# Side-chain replacements in a minibinder for a YdhG-like protein

The target is a bacterial YdhG-like domain-containing protein.

Target sequence: MTNEKENIKVNAFIDRLKQWQEEFKILREIINETELTEDYKWMHPCYTLDDKNVVIIQDFKHYCALLFEKGAIMEDPYQSLIQQTKNVQAARQLRFESLDEVNQRRDEIKWYVEEAIRIEKSGKKVPMKKLKTMICLKNYKQN

Starting binder: MEKLIELLEQAIKSKLGPSEFKKVLAEVKKYKDNQDEVMQEFFKVLRKYKKDHDDDEIEQVVLTSLLEIFSE

Modelled complex:
């Protein structure tokens, strides 16, 4: 019997994963315990509140991640939010390198997801400079 | 779309050189109504050129930059 929150495209995405499949299942489970709606955007599982993107689950070669689109204005009590480069203005990530790590951090992950919901409900926006100029400055030379 | 893909391929070959990546970002703004199609094509290109070392870093910069452009 199909879970009422489960998105068919997300099921297919997770079924095809060669890395992080079990991690994605747990992350999905945690997020679906909240009031967020599961969608499929940006070729990834994407979770929304009133059609606004709140958190996206991502897979990379060396880790999987939760991307919070308004991460810069979220509270960070576990000091776990990562700014992908110094020029990324709004988004922040939680990163995970193993299934055990995801399992050990379940309460932390839930807290960050609920904080992201709180921020979205507040209507606050991240103050942003125009991205065109900032992106040109963010290339490999910054490393 | 073919032009956008070609620009992205050149940018990846240059490891996101400033001149090359600027052209990608300027061209991608024309596709704000086709975001999922752009992401699909970009993932194909990114995975095609995935070889050694730092594939995650290039992918991070490209994907994050697109998210911020499309969120404007």

All structures and binding effects here are computed predictions, not experimental measurements.

## L63Q/F70Q

Suppose L63Q/F70Q enters the binder. What happens to binding? It is predicted to weaken. In helix 4, L63 grazes target F60 and F70 rests against target W42. With glutamines, the binder cannot be placed reliably, perhaps because these aromatic surfaces prefer nonpolar partners.

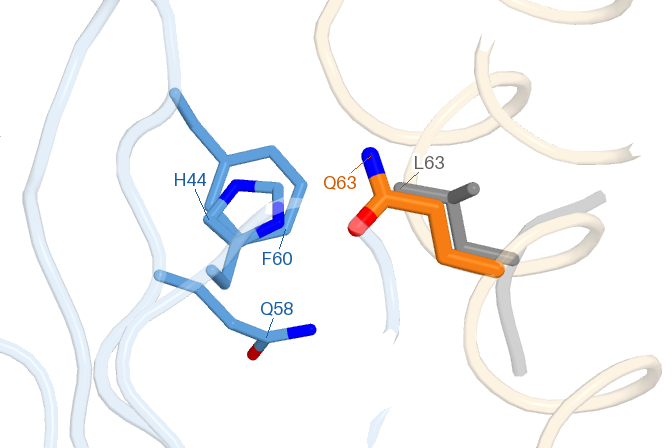
L63Q beside target H44, Q58 and F60, with the old side chain gray, the new one orange and target residues blue. Each close-up shows one of several predicted models, with close polar atoms joined by dashes; a bond that most other predictions lack is treated as absent in the text.

## D56I/E72D

Is D56I/E72D predicted to bind better? No, worse, and its placement is uncertain. D56 lies against target F60 and K61 and hydrogen-bonds to the backbone of K61 and H62, while terminal E72 has no lasting contact. Isoleucine's side chain cannot hydrogen-bond, a plausible but unisolated cause.

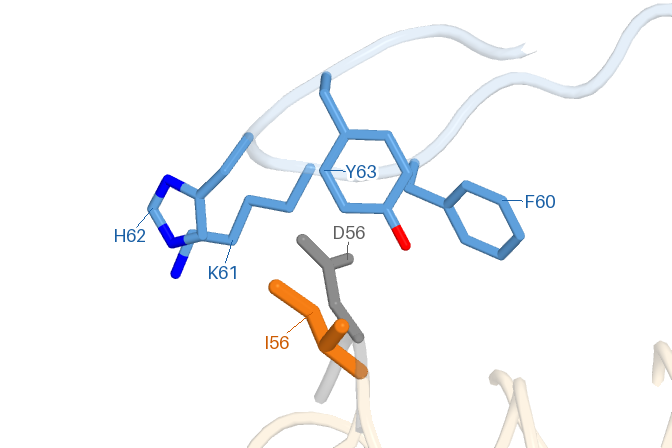
D56I near target F60, K61, H62 and Y63.

## L63M

True or false: L63M changes binding very little. False; predicted binding improves. Where leucine only brushes target F60, flexible methionine reaches target W42 and H44, probably filling the space better. Binder T64 and L66 gain contacts with target Q84 and W42, respectively, although binder R47 loses its salt bridge to target D59. This design becomes the parent sequence, the basis for further replacements.

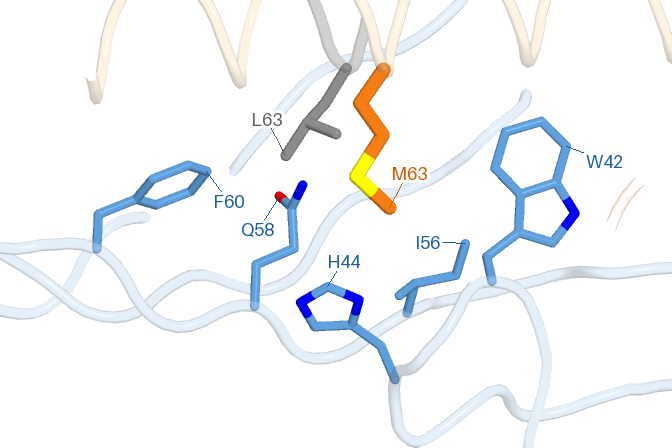
L63M among target W42, H44, I56, Q58 and F60.

## L16M/F21V

What would L16M/F21V do to binding? Probably weaken it. Loop residue 16 goes from grazing target L137 to resting on it, and residue 21 in helix 2 still meets target I135. However, binder Q35 and T64 lose contact with target W42 and Q84, respectively. The smaller valine may support the binder's fold less well.

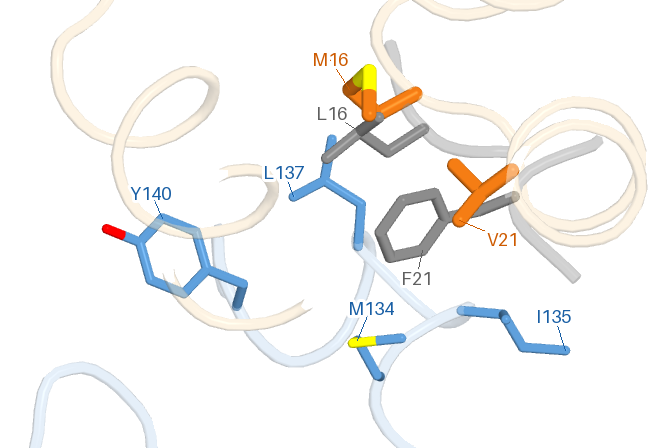
L16M/F21V near target M134, I135, L137 and Y140.

## F43Y/L67Q

Is F43Y/L67Q the better binder? No, it is predicted worse. Tyrosine in helix 3 keeps phenylalanine's contacts with target M43 and H44. Binder L67 touches target W42, I56 and L67, but glutamine retains only W42, suggesting a poor match between a polar amide and a hydrophobic patch.

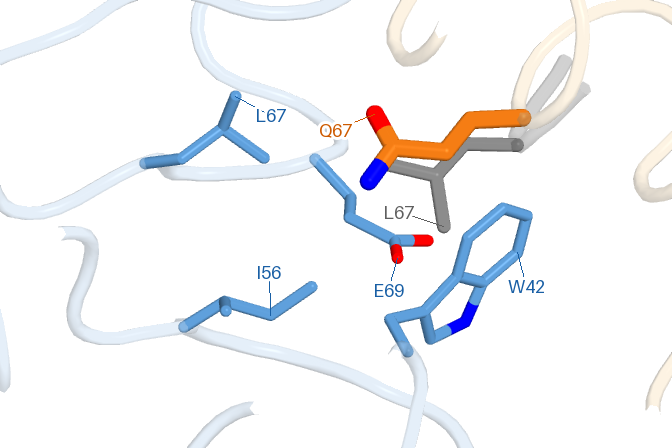
L67Q facing target W42, I56, L67 and E69.

## D56L/M63Y

True or false: D56L/M63Y leaves binding much as it is. False; predicted binding deteriorates sharply, and no dependable arrangement emerges. Leucine removes the carboxylate near the target's K61 backbone, and rigid tyrosine may crowd methionine's place against target W42 and H44. Either could be responsible.

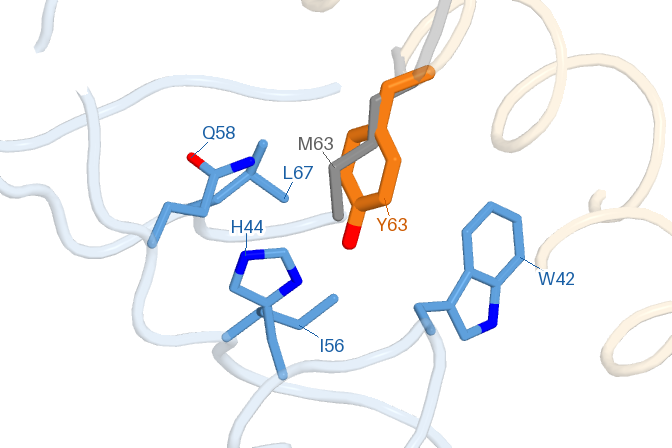
M63Y beside target W42, H44, I56, Q58 and L67.

## A26E/Q60N

Suppose the binder receives A26E/Q60N. How does binding respond? It likely improves. Residue 26 in helix 2 stays clear of the target. N60, like glutamine, touches target F60 and Q84 and hydrogen-bonds to Y63 and Q93. Binder D56 and T64 gain hydrogen bonds to target H62 and Q84, respectively. The shorter amide may seat helix 4 better, though E26 could also contribute. Both join the parent sequence.

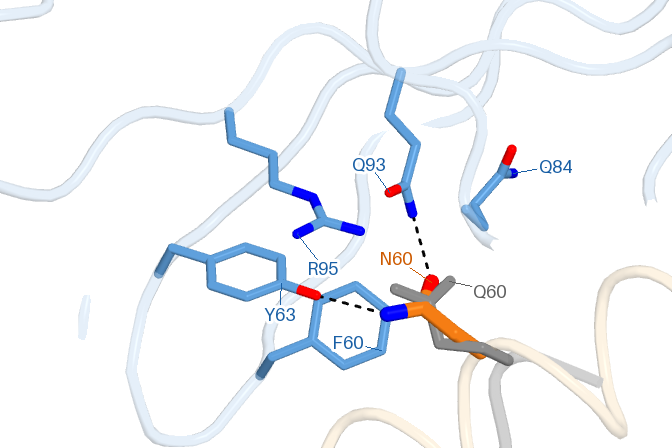
Q60N among target F60, Y63, Q84, Q93 and R95.

## E68H/F70Y

Is E68H/F70Y predicted to improve on the parent sequence? No, it fares worse. E68 hydrogen-bonds to the backbone of target Q89 and A90 and touches M128; histidine trades all this for target I135. Y70 keeps phenylalanine's contact with target W42. Losing the backbone bonds is a likely cost.

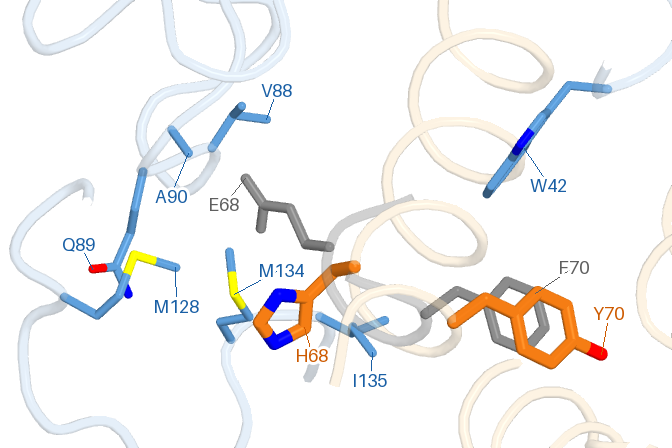
E68H/F70Y near target W42, V88, Q89, A90, M128, M134 and I135.

## Q35N

True or false: Q35N makes little difference. False; modelled binding deteriorates. Q35 in helix 3 both touches and hydrogen-bonds to target W42, which asparagine seems too short to reach. The binder shifts, and its D36 and L66 also lose their hold on W42.

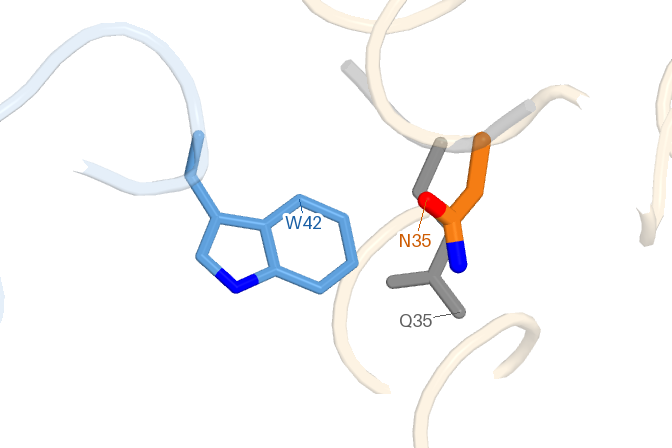
Q35N beside target W42.

## D36L/D54E

What would happen to binding with D36L/D54E? It would probably weaken. D36 hydrogen-bonds to the backbone of target W42, and loop residue D54 to target H62. Neither replacement keeps a stable contact, and the binder moves. Leucine lacks the polar group, and glutamate may be too long.

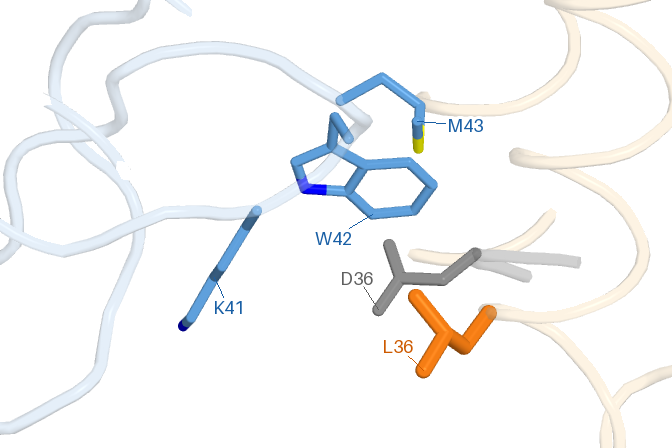
D36L near target K41, W42 and M43.

## Q35W/I69Y

Is Q35W/I69Y the better binder? No, it is predicted comparable. W35 still touches target W42 but loses glutamine's hydrogen bond. Unlike the unengaged isoleucine, Y69 hydrogen-bonds to target Q89 and meets L131 and M134. The binder shifts and sheds other contacts, so gains and losses may cancel. The parent sequence stays.

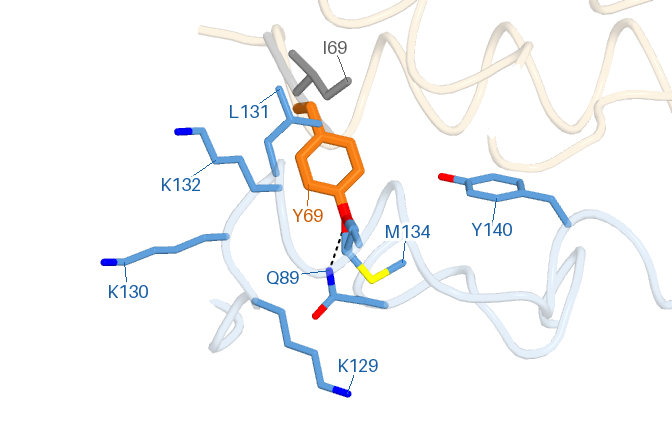
I69Y near target Q89, K129, K130, L131, K132, M134 and Y140.

## K22M/I69D

True or false: K22M/I69D hardly affects binding. False; the prediction worsens. Neither original residue holds the target steadily. M22 in helix 2 reaches target I135, while D69 finds no partner. Hydrogen bonds from binder Q35 to target W42 and binder D56 to target H62 disappear, possibly outweighing the new contact.

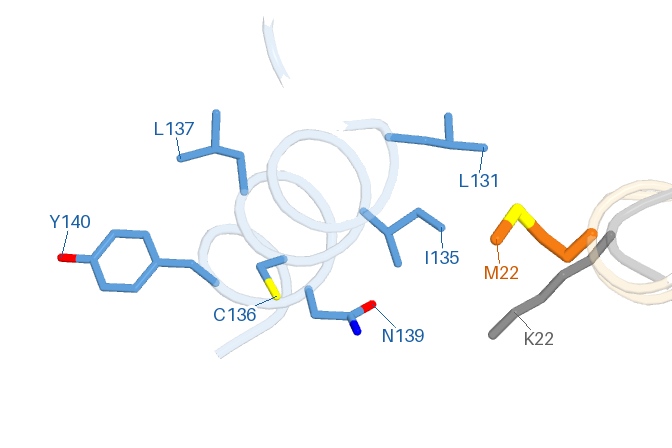
K22M near target L131, I135, C136, L137, N139 and Y140.

## Q40I/F43I

Suppose Q40I/F43I is introduced. What follows? Binding probably weakens. Both helix 3 positions still touch target M43, but I43 loses phenylalanine's contact with target H44. The binder shifts, and its M63 also leaves H44. A broad ring may cover this surface better than a branched side chain.

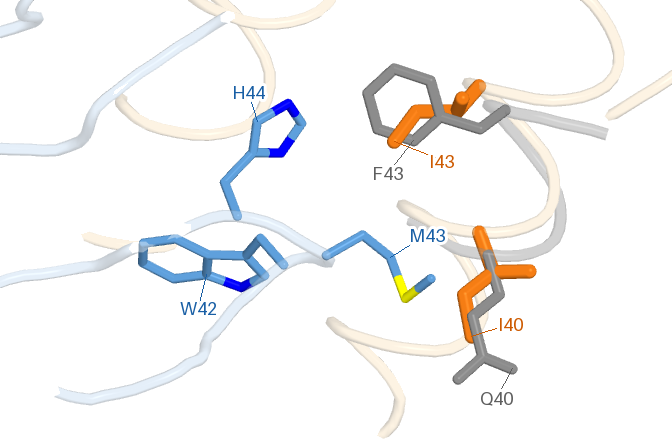
Q40I/F43I beside target W42, M43 and H44.

## K22Q/Q40N

Is K22Q/Q40N predicted to bind better? Yes. Residue 22 remains away from the target. Whereas Q40 leans on target M43, N40 hydrogen-bonds to the backbone of target W42. The binder repositions: its Q35 releases W42, its F43 reaches it, and its D36 now bonds to the side chain instead of the backbone. The short amide plausibly favors this arrangement, though it is not tested alone. Both replacements are kept.

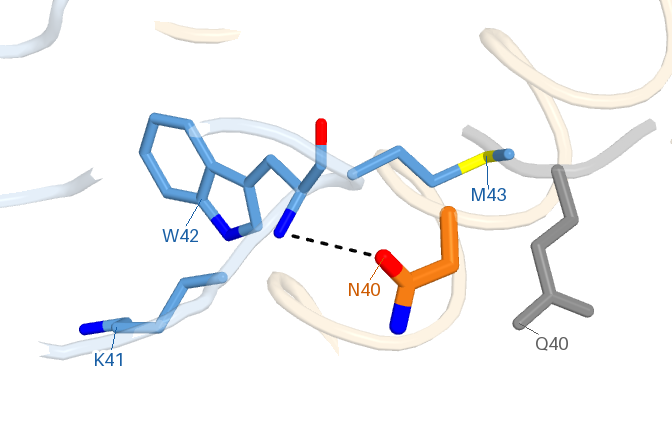
Q40N near target K41, W42 and M43.

## E68D

True or false: E68D changes binding very little. False; computed binding improves. In the parent sequence, E68 hydrogen-bonds to target Q89 through both backbone and side chain. Aspartate bonds to the backbone of both Q89 and A90 and keeps the contact with target M128. Binder L67 and S71 now meet target L67 and M128, respectively, suggesting that the shorter acid draws helix 4 closer. D68 is carried forward.

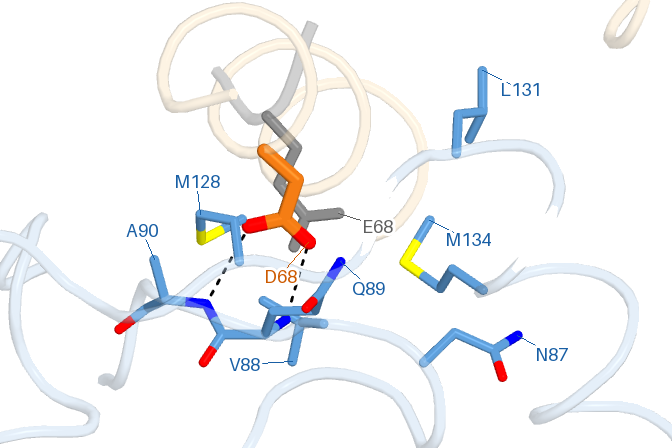
E68D among target N87, V88, Q89, A90, M128, L131 and M134.

## S65R

What would S65R do to binding? Probably weaken it. Serine in helix 4 has no persistent partner, and arginine only skims target T133. Binder L67 loses contact with target L67, so the bulky, charged replacement may disturb the helix's seating.

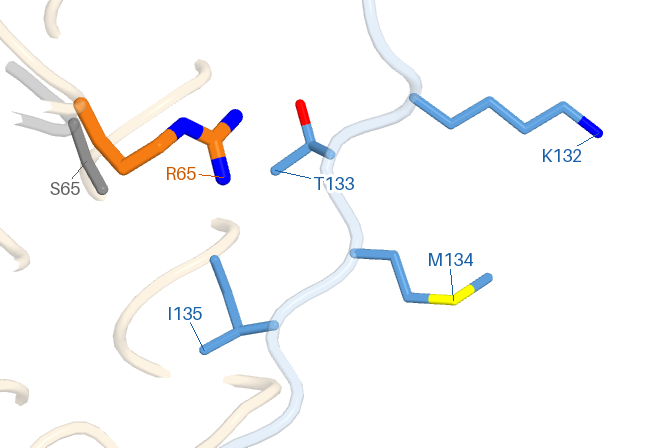
S65R near target K132, T133, M134 and I135.

## V61T

Is V61T the better binder? No, it is predicted comparable and is not kept. Valine and threonine are similar in shape, and both just brush target T85 from helix 4. Binder D36 loses a salt bridge to target K41 at little apparent cost.

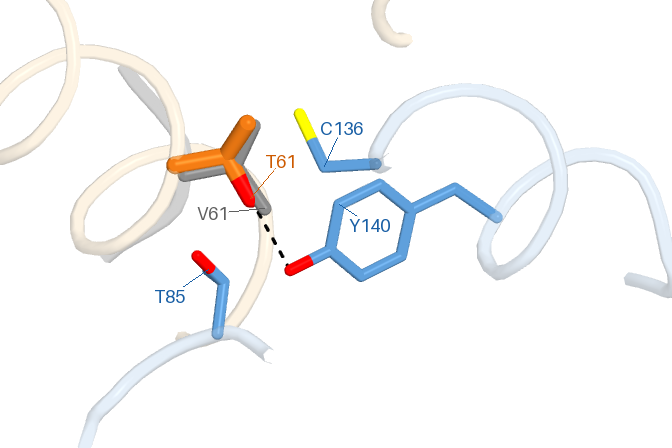
V61T near target T85, C136 and Y140.

## What the target wants from a binder

The best design carries K22Q/A26E/Q40N/Q60N/L63M/E68D. It is predicted to bind far better than the starting binder, with a confidently modelled interface.

Final binder: MEKLIELLEQAIKSKLGPSEFQKVLEEVKKYKDNQDEVMNEFFKVLRKYKKDHDDDEIENVVMTSLLDIFSE

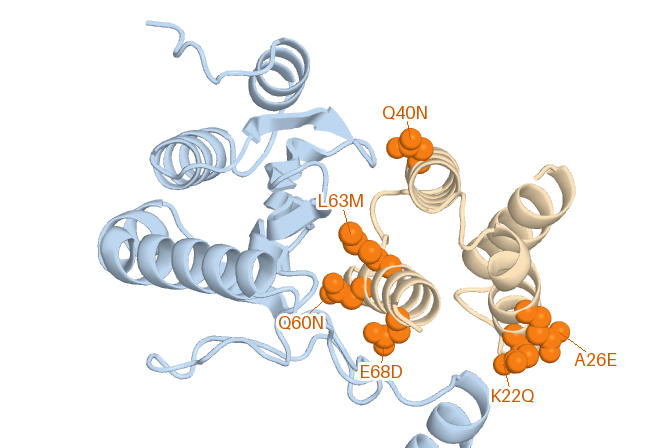
The final complex, with the target pale blue, the binder pale orange and side chains that differ from the start as orange spheres.

The predictions favor nonpolar cover for target W42 and its neighbors, supplied by binder helices 3 and 4: M39, an aromatic ring at 43, flexible methionine at 63 and leucine at 67.

Around this patch, they favor short polar side chains. Binder D36 engages target K41 and W42, and binder N40 bonds to the W42 backbone. Binder D56 holds the backbone of target K61 and H62, N60 bonds to target Y63 and Q93, and D68 grips the backbone of target Q89 and A90. Of the retained replacements, only L63M and E68D are tested alone.

The predictions discourage glutamine at binder positions 63 and 67, tyrosine at 63, hydrophobic residues at 36 and 56, and histidine at 68, although this evidence comes from paired replacements. Arginine at 65 is unfavorable by itself. Shortening is no general rule, as Q35N shows, and an added contact is not enough: the salt bridge from binder R47 to target D59 returns in several designs, none predicted to improve on its parent sequence.